An aspartate on one strand of the target, a PilZ domain-containing protein from Paracoccaceae, supplies the only salt bridge to the starting nanobody. All structures and outcomes here are computed, and no predicted effect on binding has been tested experimentally.

Target: MPQMPNEEETRVPLRKSCTLHYPGGILAAETFNISQKGVGIELPSGSQWLNPAAIQSVSIREIGVFDVSVRWKRGTRVGLSFRSQAPAQQTLDSYL

Starting nanobody: EVQLVESGGGLVQAGGSLRLSCVASGIILRRYVMAWYRQPPGNERDWVATIYRDRINYADSVKGRFTVSRDNAKNTLYLQMNSLEPEDTATYYCWDALNFIWGQGTLVTVSS

The two are predicted to dock like this:
Amino acid sequence: MPQMPNEEETRVPLRKSCTLHYPGGILAAETFNISQKGVGIELPSGSQWLNPAAIQSVSIREIGVFDVSVRWKRGTRVGLSFRSQAPAQQTLDSYL
Amino acid sequence: EVQLVESGGGLVQAGGSLRLSCVASGIILRRYVMAWYRQPPGNERDWVATIYRDRINYADSVKGRFTVSRDNAKNTLYLQMNSLEPEDTATYYCWDALNFIWGQGTLVTVSS
Repeated sequence: MPQMPNEEETRVPLRKSCTLHYPGGILAAETFNISQKGVGIELPSGSQWLNPAAIQSVSIREIGVFDVSVRWKRGTRVGLSFRSQAPAQQTLDSYL
Repeated sequence: EVQLVESGGGLVQAGGSLRLSCVASGIILRRYVMAWYRQPPGNERDWVATIYRDRINYADSVKGRFTVSRDNAKNTLYLQMNSLEPEDTATYYCWDALNFIWGQGTLVTVSS
């Protein structure tokens, strides 16, 4: 696990539709887990061309929109850390 | 309930301009990722532009000719289309990326 053991590192399995927003477009994807600090994303097959560092934000269905930075990539999975705050954070808290 | 209503489409000659509007209810546009898409006749919907707060991204095919803006007081998203070409003929949709909600679309026809 490349992630540091920081506070609020409670991970909840979560499968929600989401969209990744980058300078060249929008890519539909799904979450596989989420925490106070970030989200794990399962990229669709055939999307390995996407440089995860280009991802600017993610919209997670029923939760909200977060500005993000890539934390790690492994195959078709990407870990993103959140940079944005409420109101999406308040909704996220209800899922944790 | 979230609703998106596009308007402003019509017939225009090549080289002309149009401004499309997308009026939203049930959401505050500034807080959401909003997008413009277009669907040329007989084709799939293509991404045109995305706006989130002050960040705007454009498809290469429209960059420099199309401009997205937002009027927060009217909760309205705009697409200013300049230097229109026949290849811009399509039904244009605004889209809410969080709720996966589309408007009904507005048809733009660019004649040569």

Numbering runs sequentially along each chain, without an antibody scheme. The target's Asp67 pairs with Arg55 in the binder's CDR2, while CDR3 lies against the target's Ser17, Thr19, Ser59 and Arg61. Each variant is compared with the parent sequence, the best design up to that point.

## Variant F100T

F100T, in CDR3, is predicted to be very harmful. The binder's Phe100 packs against the target's Ser17, Thr19 and Arg61, whereas the threonine variant has no reliable pose. A small, polar side chain probably cannot cover the surface that the ring spans.

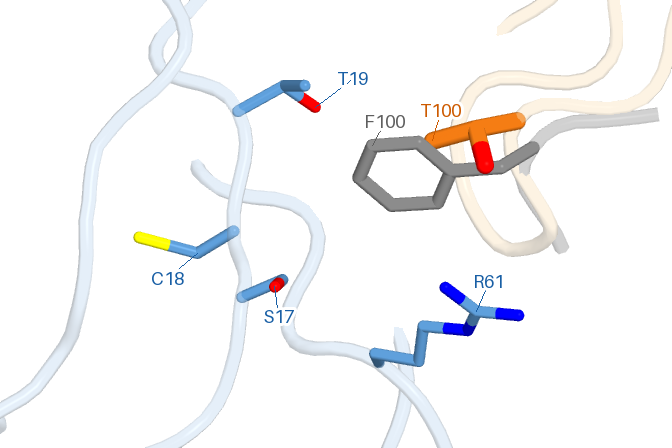
F100T laid onto the parent's pose near Ser17, Thr19 and Arg61, with the old side chain gray, the new one orange and target residues blue. These views use one predicted model apiece and draw its polar contacts as dashes; the description keeps to bonds found in a majority of the models.

## Variant R30S, Y58I, A97S

Together, R30S (CDR1), Y58I (CDR2) and A97S (CDR3) are expected to help, and they enter the parent sequence. Neither Ser30 nor Ile58 holds a steady contact, but Ser97 hydrogen-bonds to the target's Ser59, which alanine only grazed. The binder's Trp95 also reaches Thr19, and Leu98 exchanges Gly64 for packing and a backbone hydrogen bond with Glu62. No single substitution can be credited.

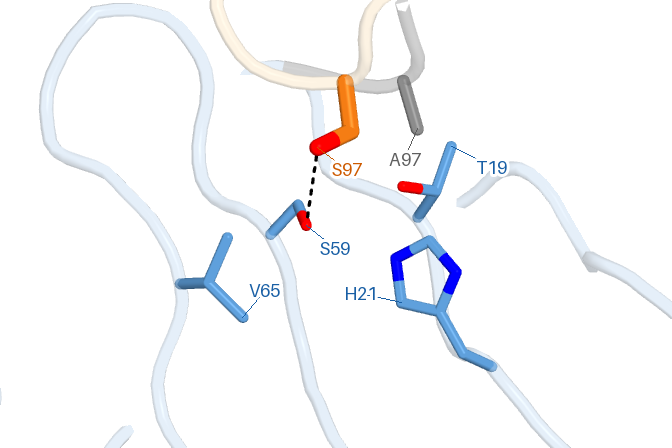
A97S with target Thr19, His21 and Ser59.

## Variant T50I, F100L

The combination of T50I in CDR2 and F100L is far inferior by the score, and its placement is uncertain. Thr50 only brushed the target's Ile26, while Phe100 covered Ser17, Cys18, Thr19 and Arg61. Leucine is hydrophobic but lacks a flat face, which may matter here, although T50I could also contribute.

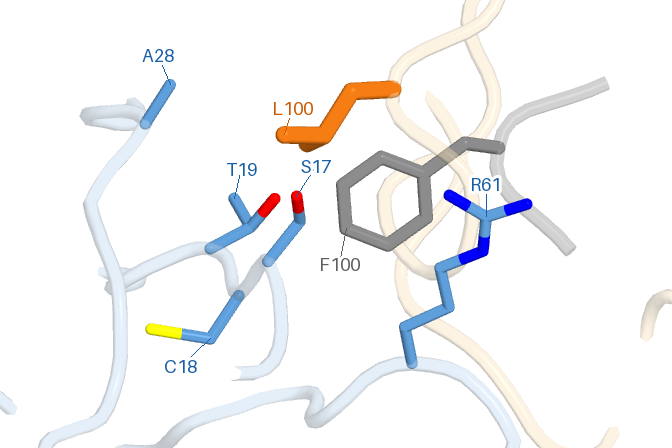
F100L with target Ser17, Cys18, Thr19 and Arg61.

## Variant W95D, F100Y

Pairing W95D with F100Y in CDR3 is expected to hurt badly. No dependable pose emerges. Aspartate puts a charge where tryptophan packed against the target's Thr19 and Ile26, a plausible cost. Tyrosine keeps the ring at position 100, and the effect of its hydroxyl cannot be separated out.

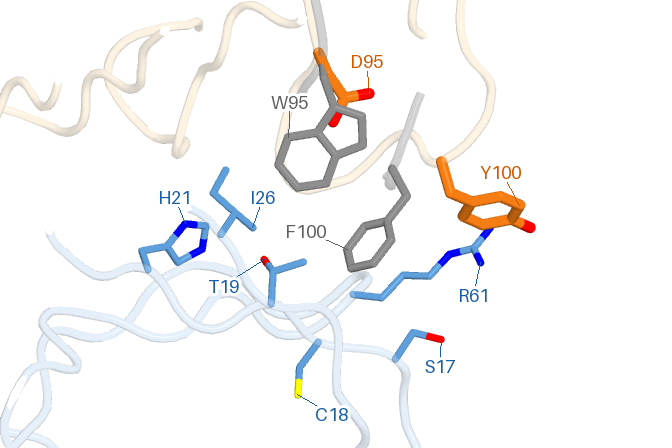
F100Y and W95D laid onto the parent's pose near target Thr19, Ile26 and Arg61.

## Variant Y32R, R55K, L98A

Y32R (CDR1), R55K and L98A are jointly predicted to be very harmful. The parent's Tyr32 touches the target's Val65, Arg55 engages Gln56 and Asp67, and Leu98 meets Glu62; the variant has no settled pose. Lysine keeps the charge without arginine's broad hydrogen-bonding group, and alanine offers little packing surface, but the cause is unresolved.

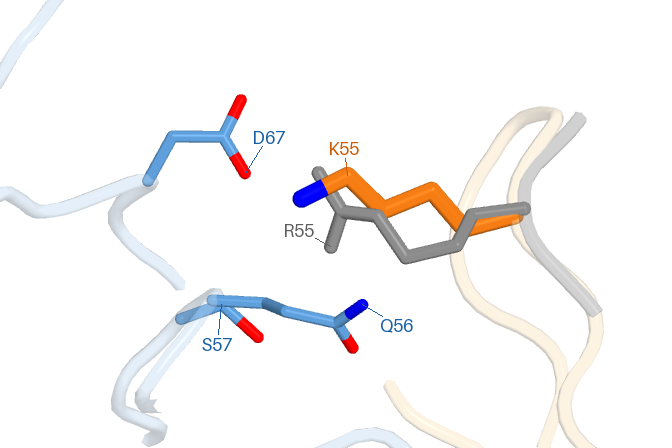
R55K laid onto the parent's pose beside target Gln56, Ser57 and Asp67.

## Variant R31Q, A35S, S97D

With R31Q and A35S in CDR1 and S97D in CDR3, the design is far inferior by the score. It cannot be placed reliably. Arg31 and Ala35 made only marginal contacts, so the likelier problem is a carboxylate in the space where Ser97 bonded to the target's Ser59.

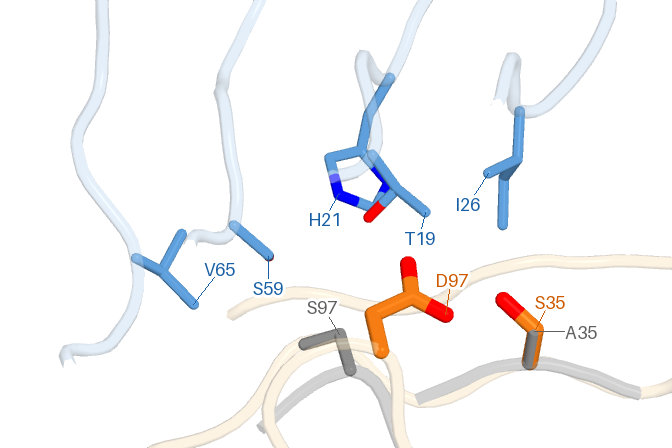
S97D and A35S laid onto the parent's pose near target His21, Ile26 and Ser59.

## Variant Y32W, R53H

A large penalty is expected from Y32W with R53H (CDR2). In the parent, Tyr32 rests on the target's Val65 and Arg53 forms another salt bridge to Asp67. The variant lacks a trustworthy pose, perhaps because tryptophan is too bulky or mostly neutral histidine replaces the charge poorly.

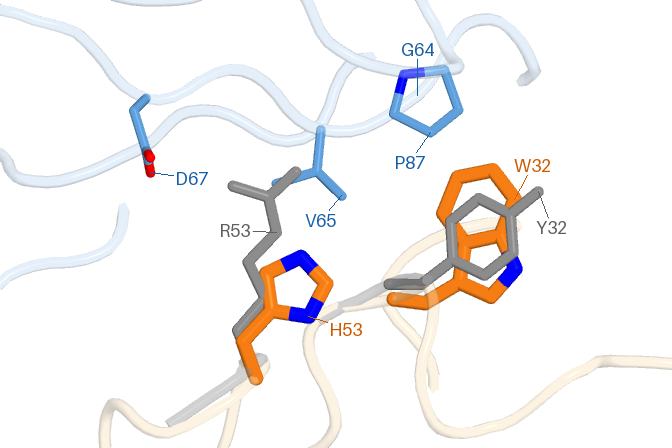
Y32W and R53H with target Gly64, Val65 and Asp67.

## Variant Y32N

Y32N alone is superior by the score and is carried forward. Asparagine scarcely reaches the target's Val65, so the ring's packing appears dispensable. The binder's Asn57 gains a hydrogen bond to the Tyr22 backbone, and Leu98 returns from Glu62 to Gly64. A smaller residue may let the loops settle differently, consistent with the poor results of variants carrying arginine or tryptophan here.

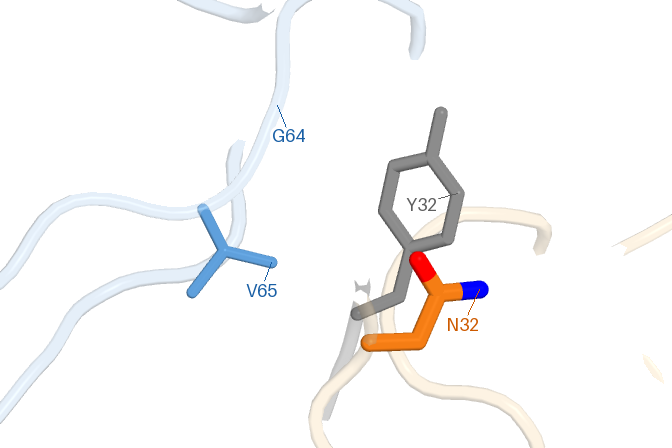
Y32N beside target Gly64 and Val65.

## Variant R53G, R55S, S97P

Combining R53G, R55S and S97P is predicted to be severely harmful, leaving no credible pose. The substitutions remove both arginines paired with the target's Asp67 and the hydroxyl bonded to Ser59. Proline also restricts the CDR3 backbone. Any of these changes could be responsible.

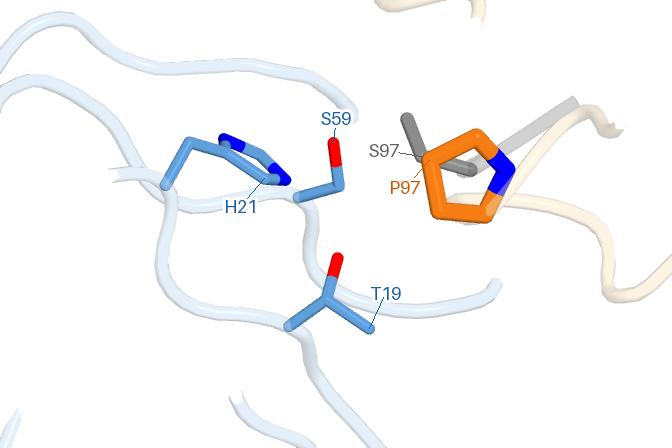
S97P laid onto the parent's pose near target Thr19, His21 and Ser59.

## Variant W95Y, S97A

W95Y with the reversion S97A is predicted to be helpful, and both join the parent sequence. Tyr95 touches the target's Thr19 and Ile26 more lightly than tryptophan did. Ala97 gives up the bond to Ser59 but packs on Thr19 and bonds to it through the backbone, while Leu98 adds Ser59 and Ile60. The binder's Trp47 loses Ile26, and Asn57 loses Tyr22. The smaller pair may seat CDR3 more closely, though neither change is tested alone.

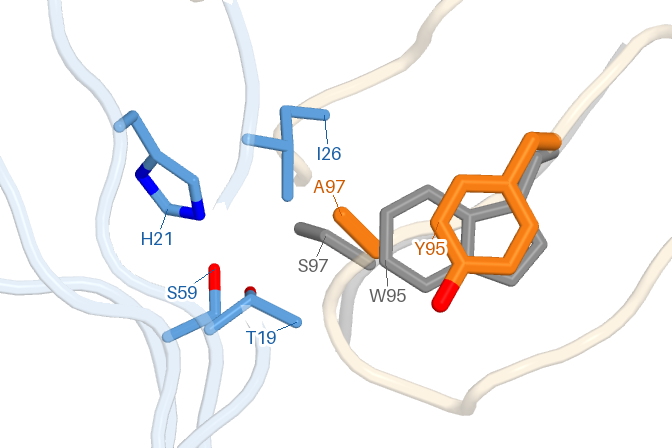
S97A and W95Y with target Thr19, His21, Ile26 and Ser59.

## Variant N57T

By the score, N57T in CDR2 is far inferior. Threonine still packs against the target's Pro23 but loses asparagine's hydrogen bond to Gln56, and the binder's Arg55 also loses contact with Gln56. The amide's reach and geometry therefore seem to matter more than polarity alone.

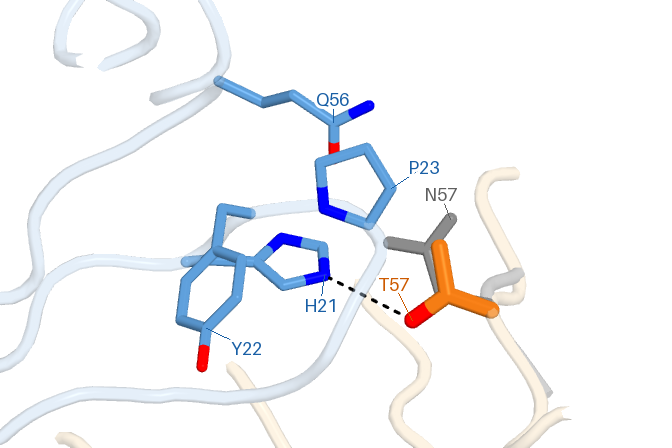
N57T with target Tyr22, Pro23 and Gln56.

## Variant R31Y

R31Y is predicted to be harmless but no improvement, so the parent sequence stands. Both arginine and tyrosine merely skim the target's Val65, suggesting that this CDR1 position contributes little.

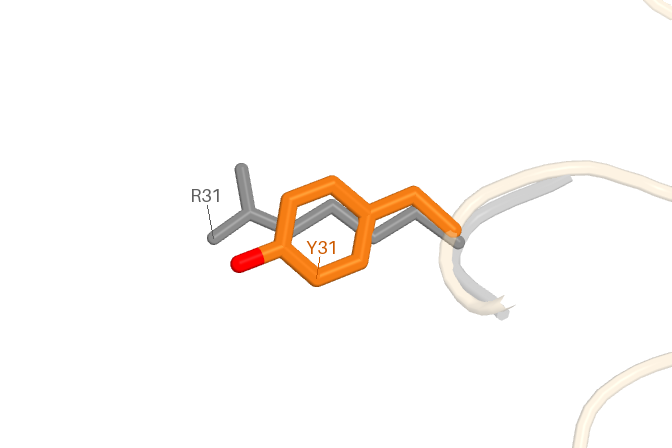
R31Y, with no target residue close enough to be drawn.

## Variant N57Y, A97P, L98I

N57Y, A97P and L98I together are expected to hurt greatly. The binder adopts a different pose. Its Tyr57 meets the target's Val12, Leu14 and Tyr95 instead of Pro23 and Gln56, Pro97 lies on Pro13 instead of Thr19, and Ile98 has no lasting partner. The new contacts apparently do not compensate for the lost site.

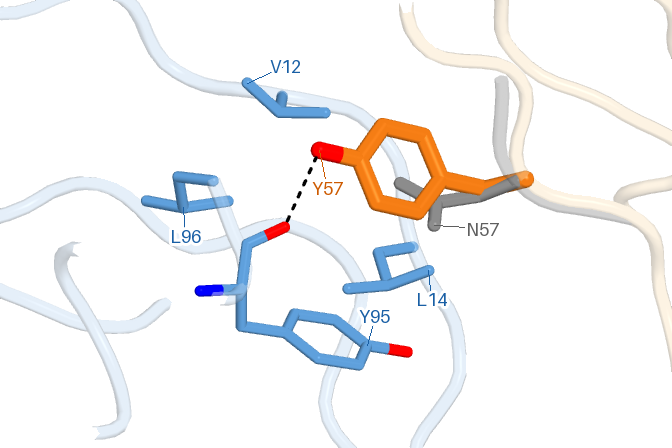
N57Y near target Val12, Leu14 and Tyr95, with the old binder laid onto the new pose.

## Variant R53G, N57Y

The R53G and N57Y pair is far inferior by the score and yields no reliable pose. Arg53 has no steady contact in the current parent, so suspicion falls on losing Asn57's bond to the target's Gln56, as with N57T. Glycine could also loosen CDR2.

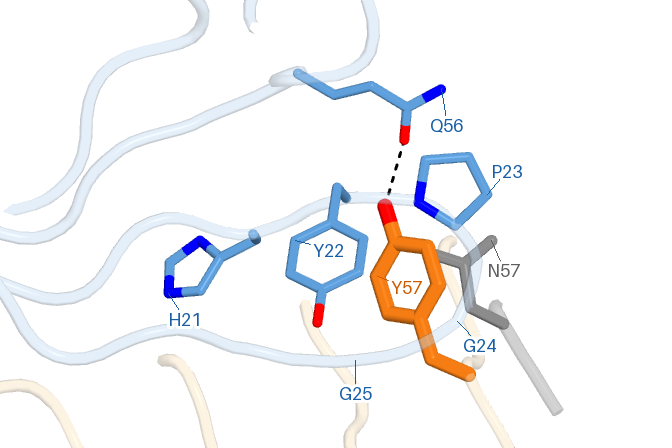
N57Y with target Tyr22, Pro23 and Gln56.

## Variant V33F, Y52N, L98W

Severe harm is predicted for V33F (CDR1), Y52N (CDR2) and L98W, and the pose is undetermined. Phenylalanine may crowd the target's His21 and Val65, where valine packed, and tryptophan may overfill leucine's place at Ser59, Ile60 and Gly64. Asparagine meanwhile removes a ring from Val65. The individual effects are unknown.

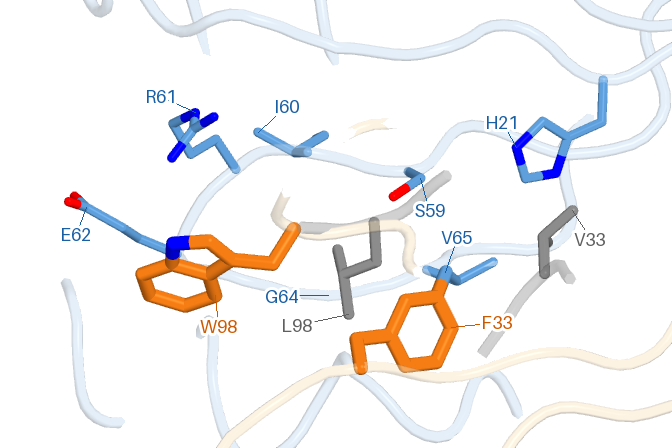
L98W and V33F with target His21, Ser59, Ile60, Gly64 and Val65.

## Variant Y52K, R55Y

Y52K with R55Y is expected to hurt substantially, and no convincing pose is found. Lysine brings a charge to the target's hydrophobic Val65, while tyrosine cannot form a salt bridge with Asp67. Both mismatches are plausible causes, and removing Arg55's charge from near the target's Arg83 is evidently not enough to offset the loss.

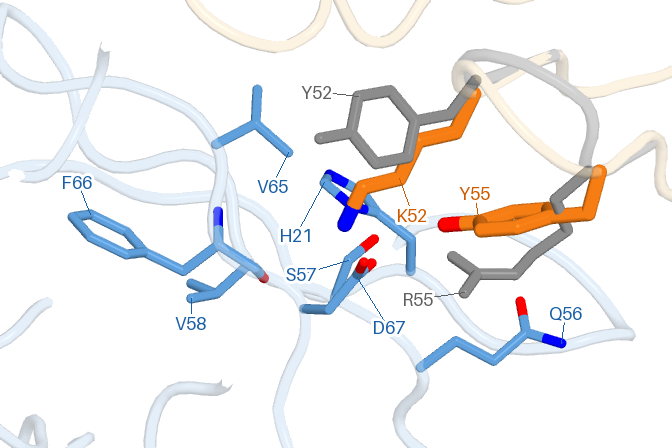
R55Y and Y52K laid onto the parent's pose near target Gln56, Val65 and Asp67.

## Final design and site preferences

The best design carries R30S, Y32N, Y58I and W95Y, with position 97 back at alanine. It is far superior to the start by the score, and its interface is modeled with confidence.

Final nanobody: EVQLVESGGGLVQAGGSLRLSCVASGIILSRNVMAWYRQPPGNERDWVATIYRDRINIADSVKGRFTVSRDNAKNTLYLQMNSLEPEDTATYYCYDALNFIWGQGTLVTVSS

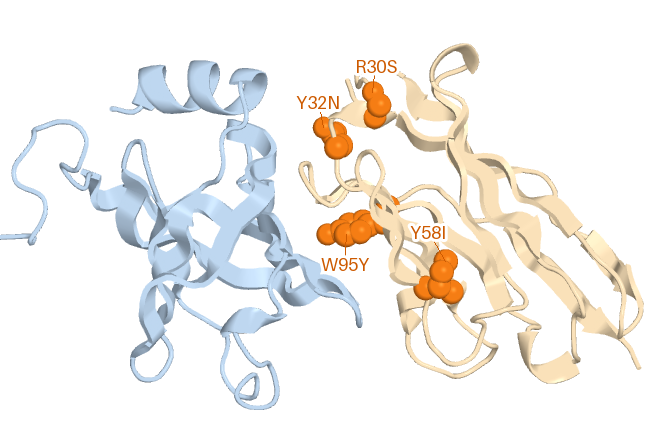
The final complex, with the target pale blue, the binder pale orange and side chains that differ from the start as orange spheres.

The predictions favor a flat, hydrophobic ring at binder position 100, over the target's Ser17, Cys18, Thr19 and Arg61, and asparagine at 57, bonded to Gln56. They also favor a compact residue at 32, where asparagine outperforms tyrosine. Single substitutions support all three preferences.

Evidence from combined substitutions favors arginine at 55 for Asp67, a small uncharged residue at 97 near Thr19, and leucine at 98 against Ser59, Ile60 and Gly64. It also supports keeping Val33 and Tyr52 around the target's Val65, and an aromatic residue at 95. Framework Trp47 lies on the target's Gly24 and Gly25 but is never varied. The modeled results argue against replacing Phe100, Asn57 or Arg55, and, less directly, against acidic residues at 95 or 97, proline at 97 and added bulk at 32, 33 or 98.